Questions and answers on a nanobody for the FeoA-like domain of a Bacillaceae ferrous iron transporter

What stands out about this binding site? An arginine does: it sits on a helix whose neighboring side chains are mostly greasy, so one small patch offers both positive charge and oily surface. Beside the helix run strands and loops with two more arginines, several glycines and prolines, and further hydrophobic residues. The target is the ferrous iron transporter FeoA-like domain-containing protein from Bacillaceae, possibly one domain of a longer chain. Target sequence: MTLTELKEGESAYITTLEGVQQLVKKRLLHIGLDEGSYVTLHRILPIGGPCLLECSGQMIGIRRKDARKIKVKKI

What is the binder? It is a nanobody, a single antibody domain that reaches its target mainly through three variable loops, CDR1 to CDR3. Residues are numbered sequentially along each chain. Starting binder sequence: QVQLVETGGGLVQPGGSLRLSCAASGFTFSSSGMGWARQVPGKGLEWVSYISSGGSAYYQDSVKGRFTISRDNAKSTVYLQMNSLKPEDTAVYYCATDGGDVGIMTFGSSWGQGTQVTVSS

Backbone model:
Amino acid sequence: MTLTELKEGESAYITTLEGVQQLVKKRLLHIGLDEGSYVTLHRILPIGGPCLLECSGQMIGIRRKDARKIKVKKI
Amino acid sequence: QVQLVETGGGLVQPGGSLRLSCAASGFTFSSSGMGWARQVPGKGLEWVSYISSGGSAYYQDSVKGRFTISRDNAKSTVYLQMNSLKPEDTAVYYCATDGGDVGIMTFGSSWGQGTQVTVSS
């Protein structure tokens, strides 16, 4: 399933970033979000707003178009 | 390097108002989304508000109608006008940006020190 398919408050771990644009992937790795990372979906903002998630105590906003390419497995 | 400096916090009575400012540098502010998050002692970070580069504003349900996010691109500054403050709004407030990245926004102290807001009688 993709990151955008989680419900608010659900947790998952990232299974693959293969579909993510290369520059976005580099930034995610830089901030410590990689395959195997545990994430919790906090909120998907309406009307083109970002997908807000929490990872390791850090709140992160990712554009929906990029979040749809992040594969996860629900915990 | 991206720098965000939060100011405008303080002690205020319930029902009062504060205006937070976040001065930004080290990235192209006018093409970046900006946001606010807060940390209540003993709890994790909670997003508060987001404003797109085009000026579309979004709010957490608990602050809708009381808080207003705005931006001044000429000053590279984002604001949070907080009205009708409640004790539950007590927190350290952090601003955040996606301007140093490809649409990736981070919240927390890695960009700035935050500003303390205390609502107490």

How are the answers reached? Structures and binding effects alike are computed by a model, not measured. Whether any design really binds is unknown. The starting binder is the first template, and the model cannot place it on the target with confidence. Each step is compared with the current template.

What happens with aspartate in place of Tyr58, in the binder's CDR2? The mutation swaps a large aromatic ring for a small, negatively charged side chain.

Prediction: the mutant is more likely to bind, by the model, and becomes the template. Asp58 forms a salt bridge with the target's Arg43 and packs against Arg43, Leu45 and Pro46. Opposite charges probably help here, but without a reliable starting pose the old and new contacts cannot be compared.

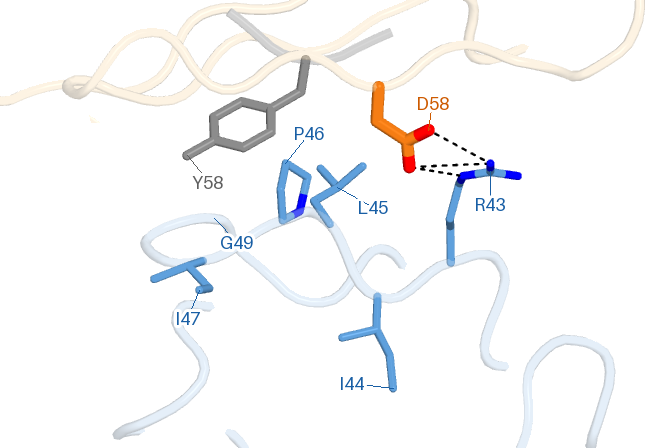
Close-up of aspartate in place of Tyr58, with the old side chain gray, the new one orange, and the target's Arg43, Ile44, Leu45, Pro46, Ile47 and Gly49 blue. In every panel, a dashed line is a polar contact in that particular model; the text counts only contacts that most of the models share.

What does tyrosine do in place of Asp98, near the start of CDR3? In the template, Asp98 makes only slight contact with the target's Pro50 and Arg63.

Prediction: this mutant is less likely to bind, by the model, so the template stays. The pose is no longer reliable, and no new contacts can be read from it. One inference is that a bulky ring is harder to fit here than a small acid.

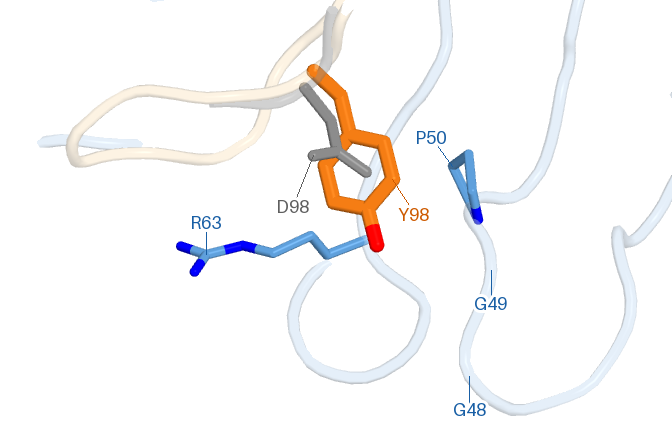
Close-up of tyrosine in place of Asp98, with the target's Gly48, Gly49, Pro50 and Arg63.

How does threonine fare in place of Val102, in CDR3? Val102 packs against the target's Leu23, Val24 and Arg27. Threonine is similar in size but carries a hydroxyl group.

Prediction: binding becomes more likely, by the model, and Thr102 enters the template. It keeps all three packing contacts, and its backbone gains a hydrogen bond to Arg63. In exchange, the binder's Asp101 loses its salt bridge with Arg27. The similar size probably explains why the packing survives.

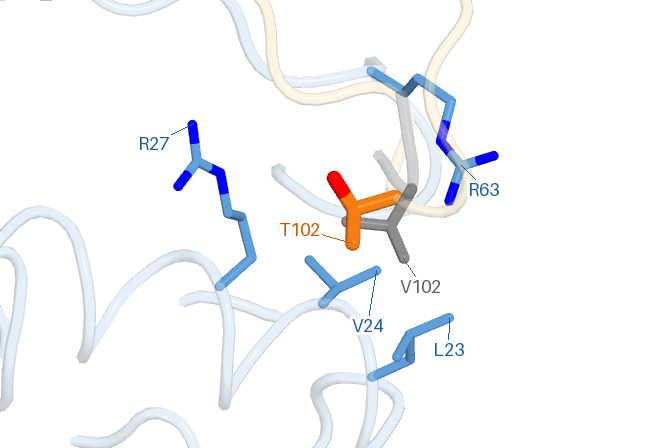
Close-up of threonine in place of Val102, with the target's Leu23, Val24, Arg27 and Arg63.

Does tyrosine in place of Asp98 behave differently now that Thr102 is present? In this template, Asp98 only grazes the target's Pro50.

Prediction: the mutant is much less likely to bind, by the model, and the template is kept. Again the pose is lost, so the contacts themselves explain little. The result still fits the idea that a large ring is poorly accommodated here.

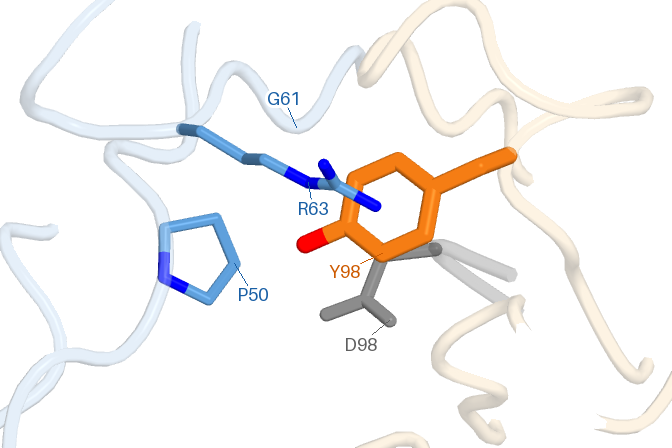
Close-up of tyrosine in place of Asp98 in the Thr102 template, with the target's Pro50, Gly61 and Arg63.

What does methionine do in place of Tyr50, in CDR2? Tyr50 lays its ring against the target's Leu45, Gly49 and Pro50.

Prediction: by the model, this version is less likely to bind, and the template does not change. Met50 keeps Pro50 and reaches Leu52, but gives up Leu45 and Gly49. Nearby, Asp58 no longer packs on Pro46, Tyr59 loses a backbone hydrogen bond to Arg43, and Thr102 loses Leu23. These combined losses plausibly outweigh the one gain.

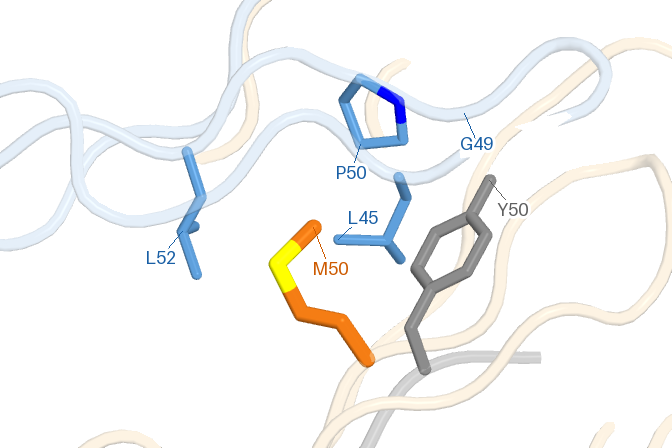
Close-up of methionine in place of Tyr50, with the target's Leu45, Gly49, Pro50 and Leu52.

What follows from three mutations together: tryptophan in place of Tyr50, proline in place of Ser56, and glutamine in place of Ile104? Ser56, in CDR2, has no steady contact with the target. Ile104, in CDR3, packs against Val24, Arg27, Leu28 and Ile62.

Prediction: the triple mutant is much less likely to bind, by the model, and is set aside. No reliable pose remains, so the blame cannot be divided. Polar glutamine is a plausible contributor, since it replaces an oily side chain in a largely hydrophobic pocket.

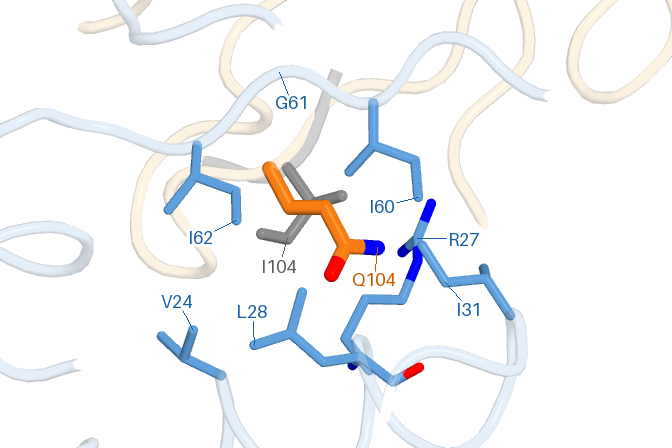
Close-up of glutamine in place of Ile104, with the target's Val24, Arg27, Leu28, Ile31, Ile60, Gly61 and Ile62.

Is leucine useful in place of Thr106, further along CDR3? Thr106 packs on the target's Ile31, where a longer hydrophobic side chain could cover more surface.

Prediction: the mutant is about as likely to bind as before, by the model, and the template stays. Leu106 keeps Ile31 and adds Ile60, while Ile104 loses its contact with Ile62. The gain and the loss may roughly cancel.

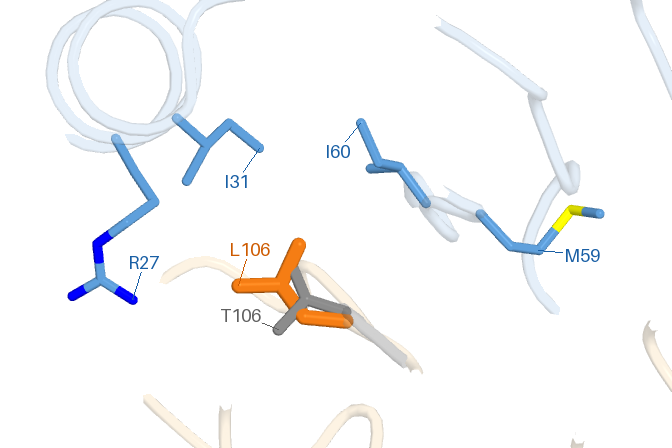
Close-up of leucine in place of Thr106, with the target's Arg27, Ile31, Met59 and Ile60.

What does lysine do in place of Gly103, between Thr102 and Ile104? The glycine lies lightly against the target's Gly61 and Arg63.

Prediction: binding is less likely, by the model, and Gly103 remains. Lys103 packs on Arg63, which puts two positive charges close together, a likely penalty. Thr102 also loses Val24 and its backbone hydrogen bond to Arg63, and Ile104 loses Ile62.

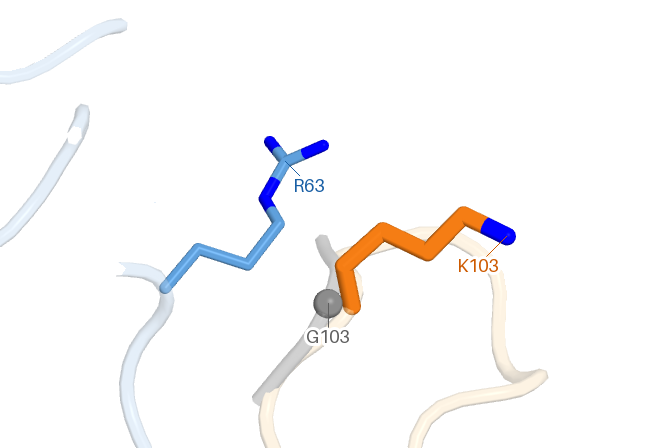
Close-up of lysine in place of Gly103, with the target's Arg63.

Can three loops be changed at once, with glutamate in place of Gly33, isoleucine in place of Ser56, and isoleucine in place of Thr106? Gly33, in CDR1, and Ser56 have no steady target contact, while Thr106 packs on Ile31.

Prediction: the triple mutant is less likely to bind, by the model, and the template holds. Glu33 only brushes Pro50, Ile56 gains packing on Ile47, and Ile106 simply keeps Ile31. Meanwhile Tyr50 loses Gly49 and Thr102 loses Val24. Those losses fit the result, but no single mutation can be blamed.

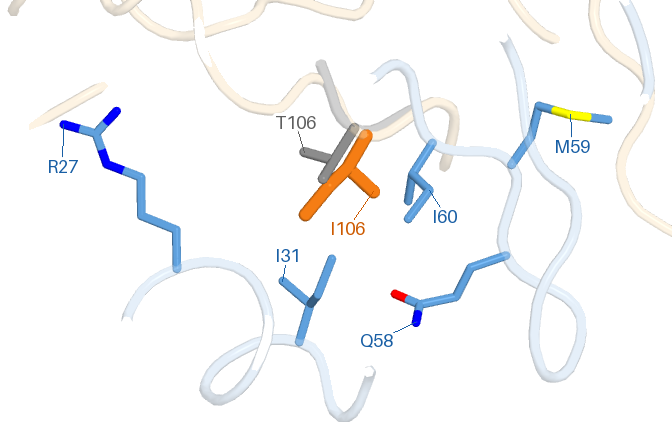
Close-up of isoleucine in place of Thr106, with the target's Arg27, Ile31, Gln58, Met59 and Ile60.

What about phenylalanine in place of Met105, in the middle of CDR3? Met105 packs on the target's Gly61 and shares a backbone-to-backbone hydrogen bond with it.

Prediction: this mutant is much less likely to bind, by the model, and Met105 stays. The confident pose disappears. Both side chains are hydrophobic, so lost oiliness is an unlikely cause; the rigid ring may fit less well than flexible methionine.

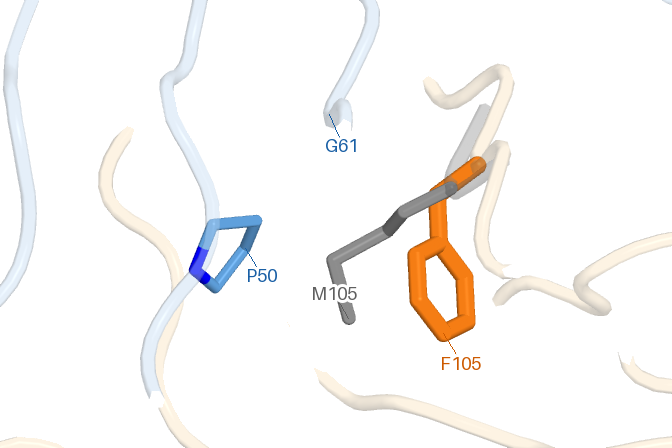
Close-up of phenylalanine in place of Met105, with the target's Pro50 and Gly61.

What if valine returns in place of Thr102 while proline goes in place of Thr106? Thr102 packs on Leu23, Val24 and Arg27 and has its backbone hydrogen bond to Arg63. Thr106 packs on Ile31.

Prediction: the pair is much less likely to bind, by the model, so both threonines remain. With no dependable pose, the two effects cannot be separated. Proline restricts the backbone, which may disturb a loop that relies on backbone contacts.

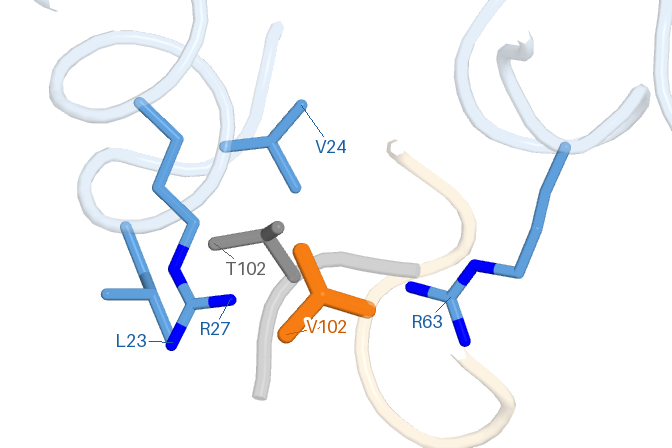
Close-up of valine in place of Thr102, with the target's Leu23, Val24, Arg27 and Arg63.

How does the template respond to tyrosine in place of Ser52, leucine in place of Thr106, and asparagine in place of Ser110? Ser52, in CDR2, and Ser110, late in CDR3, have no steady target contact.

Prediction: the triple mutant is more likely to bind, by the model, and all three mutations are carried forward. The Tyr52 side chain hydrogen-bonds to the backbone of Pro46 and packs on Pro46 and Gly49. Leu106 covers Ile31 and Ile60, while Asn110 still has no steady contact. Tyr50 loses Gly49, Asp58 loses Pro46, and Tyr59 loses its backbone hydrogen bond to Arg43. Because leucine at 106 alone makes little difference earlier, Tyr52 is a reasonable source of the gain, though it is not isolated.

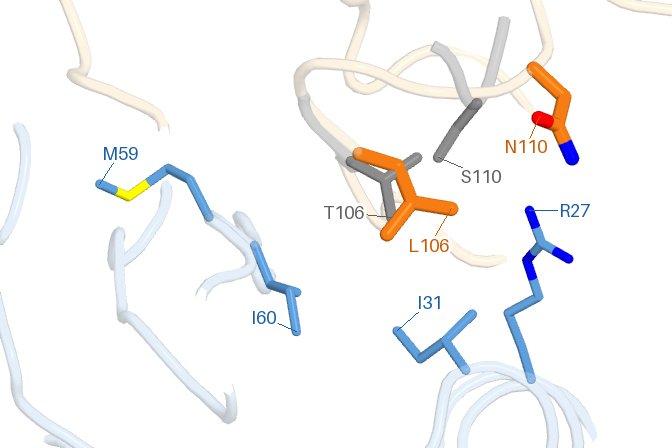
Close-up of leucine in place of Thr106 and asparagine in place of Ser110, with the target's Arg27, Ile31, Met59 and Ile60.

Does the enlarged interface now tolerate tyrosine in place of Asp98? The aspartate still makes only faint contact with Pro50.

Prediction: it is much less likely to bind, by the model, and Asp98 is retained. The pose fails once more, leaving no contacts to explain the drop. A poor fit for the larger ring remains an inference.

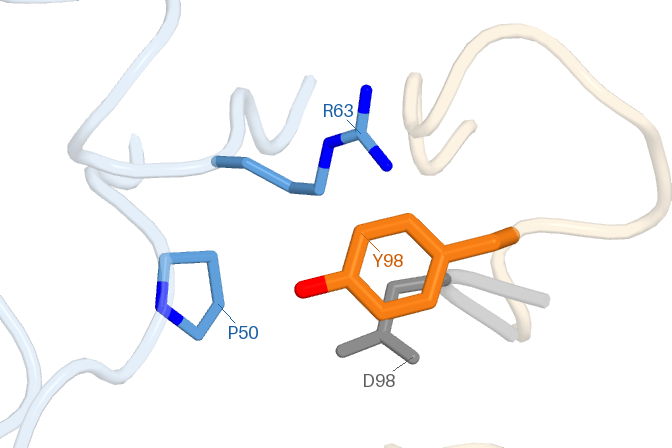
Close-up of tyrosine in place of Asp98 in the Tyr52 template, with the target's Pro50 and Arg63.

What do valine in place of Tyr52, valine in place of Asp101, and asparagine in place of Leu106 do together? Tyr52 holds the Pro46 backbone and packs on Pro46 and Gly49, Asp101 packs on Leu23, and Leu106 packs on Ile31 and Ile60.

Prediction: the combination is much less likely to bind, by the model, and the template is unchanged. Val52 only skims Pro46, Ile47, Gly48 and Gly49, and Val101 only grazes Arg63. Asn106 gains a hydrogen bond to Gln58 but drops both isoleucines; Ile104 regains Ile62. Losing the tyrosine's hydrogen bond and the leucine's packing probably matters, but their shares are unknown.

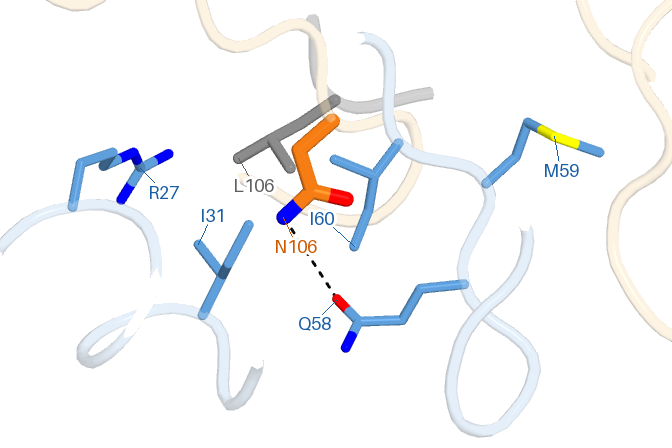
Close-up of asparagine in place of Leu106, with the target's Arg27, Ile31, Gln58, Met59 and Ile60.

Can methionine in place of Tyr50 be combined with tyrosine in place of Asp98? Tyr50 now packs on Leu45 and Pro50, and Asp98 lightly meets Pro50.

Prediction: the double mutant is much less likely to bind, by the model, and neither mutation is kept. No trustworthy pose survives, so this step does not show what Met50 does by itself here. Tyr98 is a plausible cause, given its earlier results.

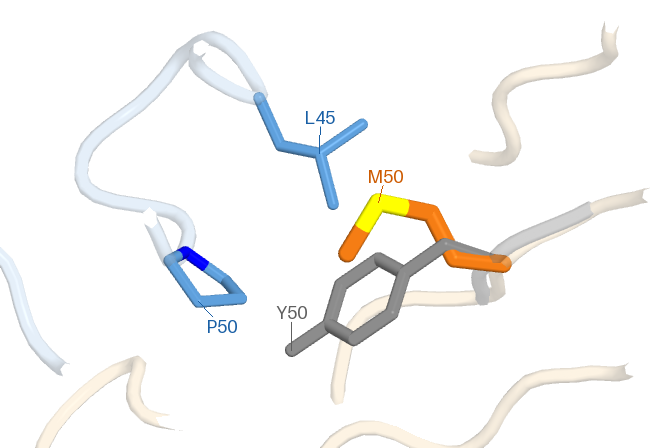
Close-up of methionine in place of Tyr50, laid onto the earlier design's pose, with the target's Leu45 and Pro50.

What if methionine in place of Tyr50 is paired instead with alanine in place of Asp58? In the template, Asp58 has its salt bridge with Arg43 and packs on Leu45.

Prediction: this pair is more likely to bind, by the model, and both mutations join the template. Met50 keeps Leu45 but leaves Pro50. Ala58 gives up the salt bridge and Leu45, yet packs on Pro46, and Tyr52 gains Ile47. The smaller side chains may let CDR2 settle better, but the contact changes alone do not fully explain the gain or divide the credit.

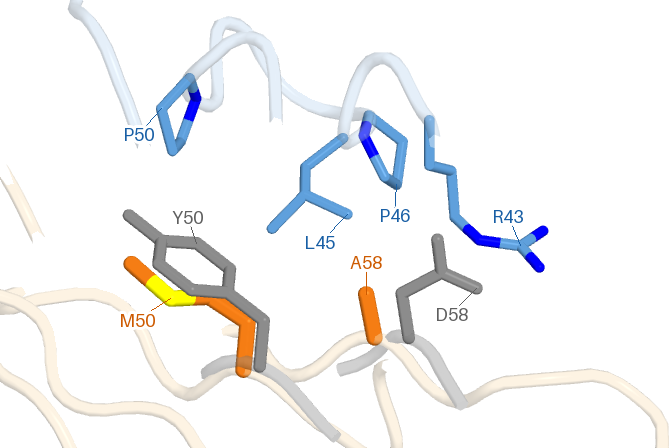
Close-up of methionine in place of Tyr50 and alanine in place of Asp58, with the target's Arg43, Leu45, Pro46 and Pro50.

Is there room for leucine in place of Gly103 and methionine in place of Ile104? Gly103 lightly touches Gly61 and Arg63, while Ile104 packs on Arg27 and Leu28.

Prediction: the double mutant is much less likely to bind, by the model, and the template stays. The pose is lost, so the effects remain entangled. Leucine is far bulkier than glycine, and crowding is a reasonable suspicion.

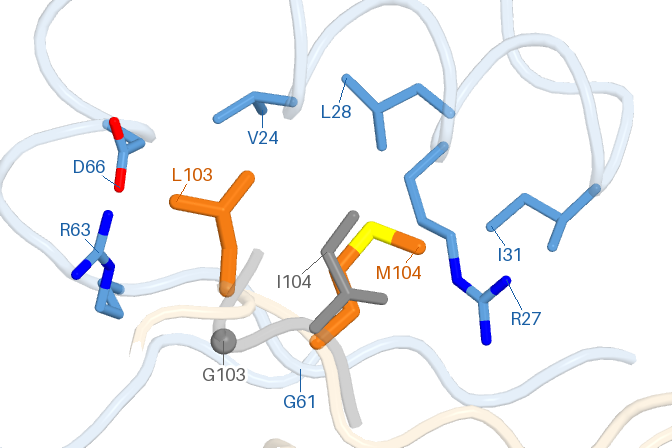
Close-up of leucine in place of Gly103 and methionine in place of Ile104, with the target's Val24, Arg27, Leu28, Ile31, Gly61, Arg63 and Asp66.

What do threonine in place of Tyr52, valine in place of Ile104, and histidine in place of Phe107 do? Tyr52 hydrogen-bonds to the Pro46 backbone and packs on Ile47 and Gly49. Ile104 packs on Arg27 and Leu28. Phe107, in CDR3, packs on Met59 and shares a backbone-to-backbone hydrogen bond with it.

Prediction: the triple mutant is much less likely to bind, by the model, and is not adopted. There is no confident pose to compare. All three replacements are smaller or more polar, so weaker hydrophobic packing is a plausible cause, without a verdict on any one.

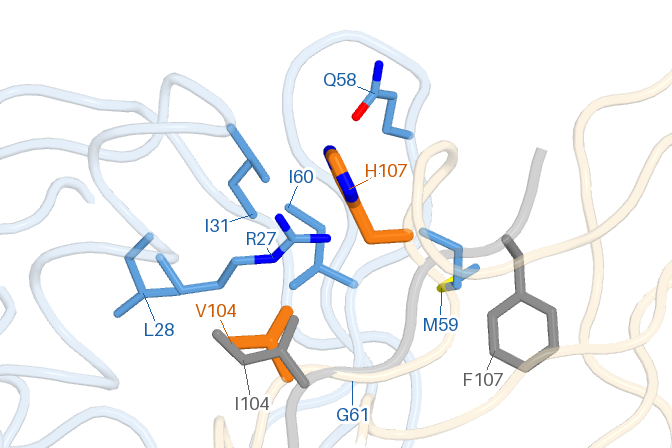
Close-up of valine in place of Ile104 and histidine in place of Phe107, with the target's Arg27, Leu28, Ile31, Gln58, Met59, Ile60 and Gly61.

Which design leads at the end? It is the template carrying Met50, Tyr52, Ala58, Thr102, Leu106 and Asn110. By the model, it is much more likely to bind than the starting binder, with moderate confidence in its predicted interface. Final binder sequence: QVQLVETGGGLVQPGGSLRLSCAASGFTFSSSGMGWARQVPGKGLEWVSMIYSGGSAAYQDSVKGRFTISRDNAKSTVYLQMNSLKPEDTAVYYCATDGGDTGIMLFGSNWGQGTQVTVSS

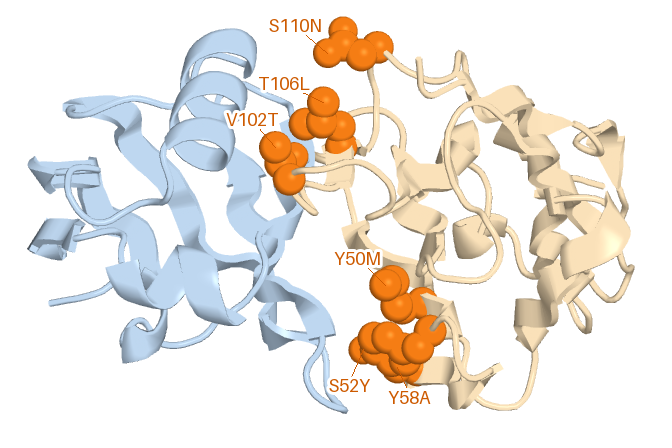
The whole final complex, with the target pale blue, the binder pale orange, and the side chains that differ from the start shown as orange spheres.

What does this target want from a binder? The predictions favor a CDR3 that packs closely along the helix and neighboring strand. At binder position 102, threonine suits Leu23, Val24 and Arg27 while its backbone meets Arg63. At 104, isoleucine suits Arg27 and Leu28; glutamine, methionine and valine appear only in losing combinations. Met105 is worth keeping beside Gly61, since phenylalanine alone does much worse. Leu106 covers Ile31 and Ile60, though its separate benefit is unproven, and Phe107 provides a hydrophobic contact with Met59.

In CDR2, the predictions favor a tyrosine at 52 that can both hydrogen-bond to the Pro46 backbone and pack nearby. Positions 50 and 58 depend on their surroundings: methionine at 50 does worse beside Asp58 in an earlier template, but better when Tyr52 is present and Ala58 arrives with it. Asp58 helps at first, yet its salt bridge with Arg43 proves dispensable in the later combination. The framework also contributes: the binder's Leu45 packs on Gln58 and Met59, and its Trp47 packs on Arg43, Leu45 and Leu52 of the target.

What is best avoided? The predictions disfavor tyrosine at 98 in every template tried, and lysine at 103, close to Arg63. They also advise caution with bulk at 103, proline at 106, and polar replacements along the hydrophobic stretch of CDR3, although those warnings come partly from mutations tested together.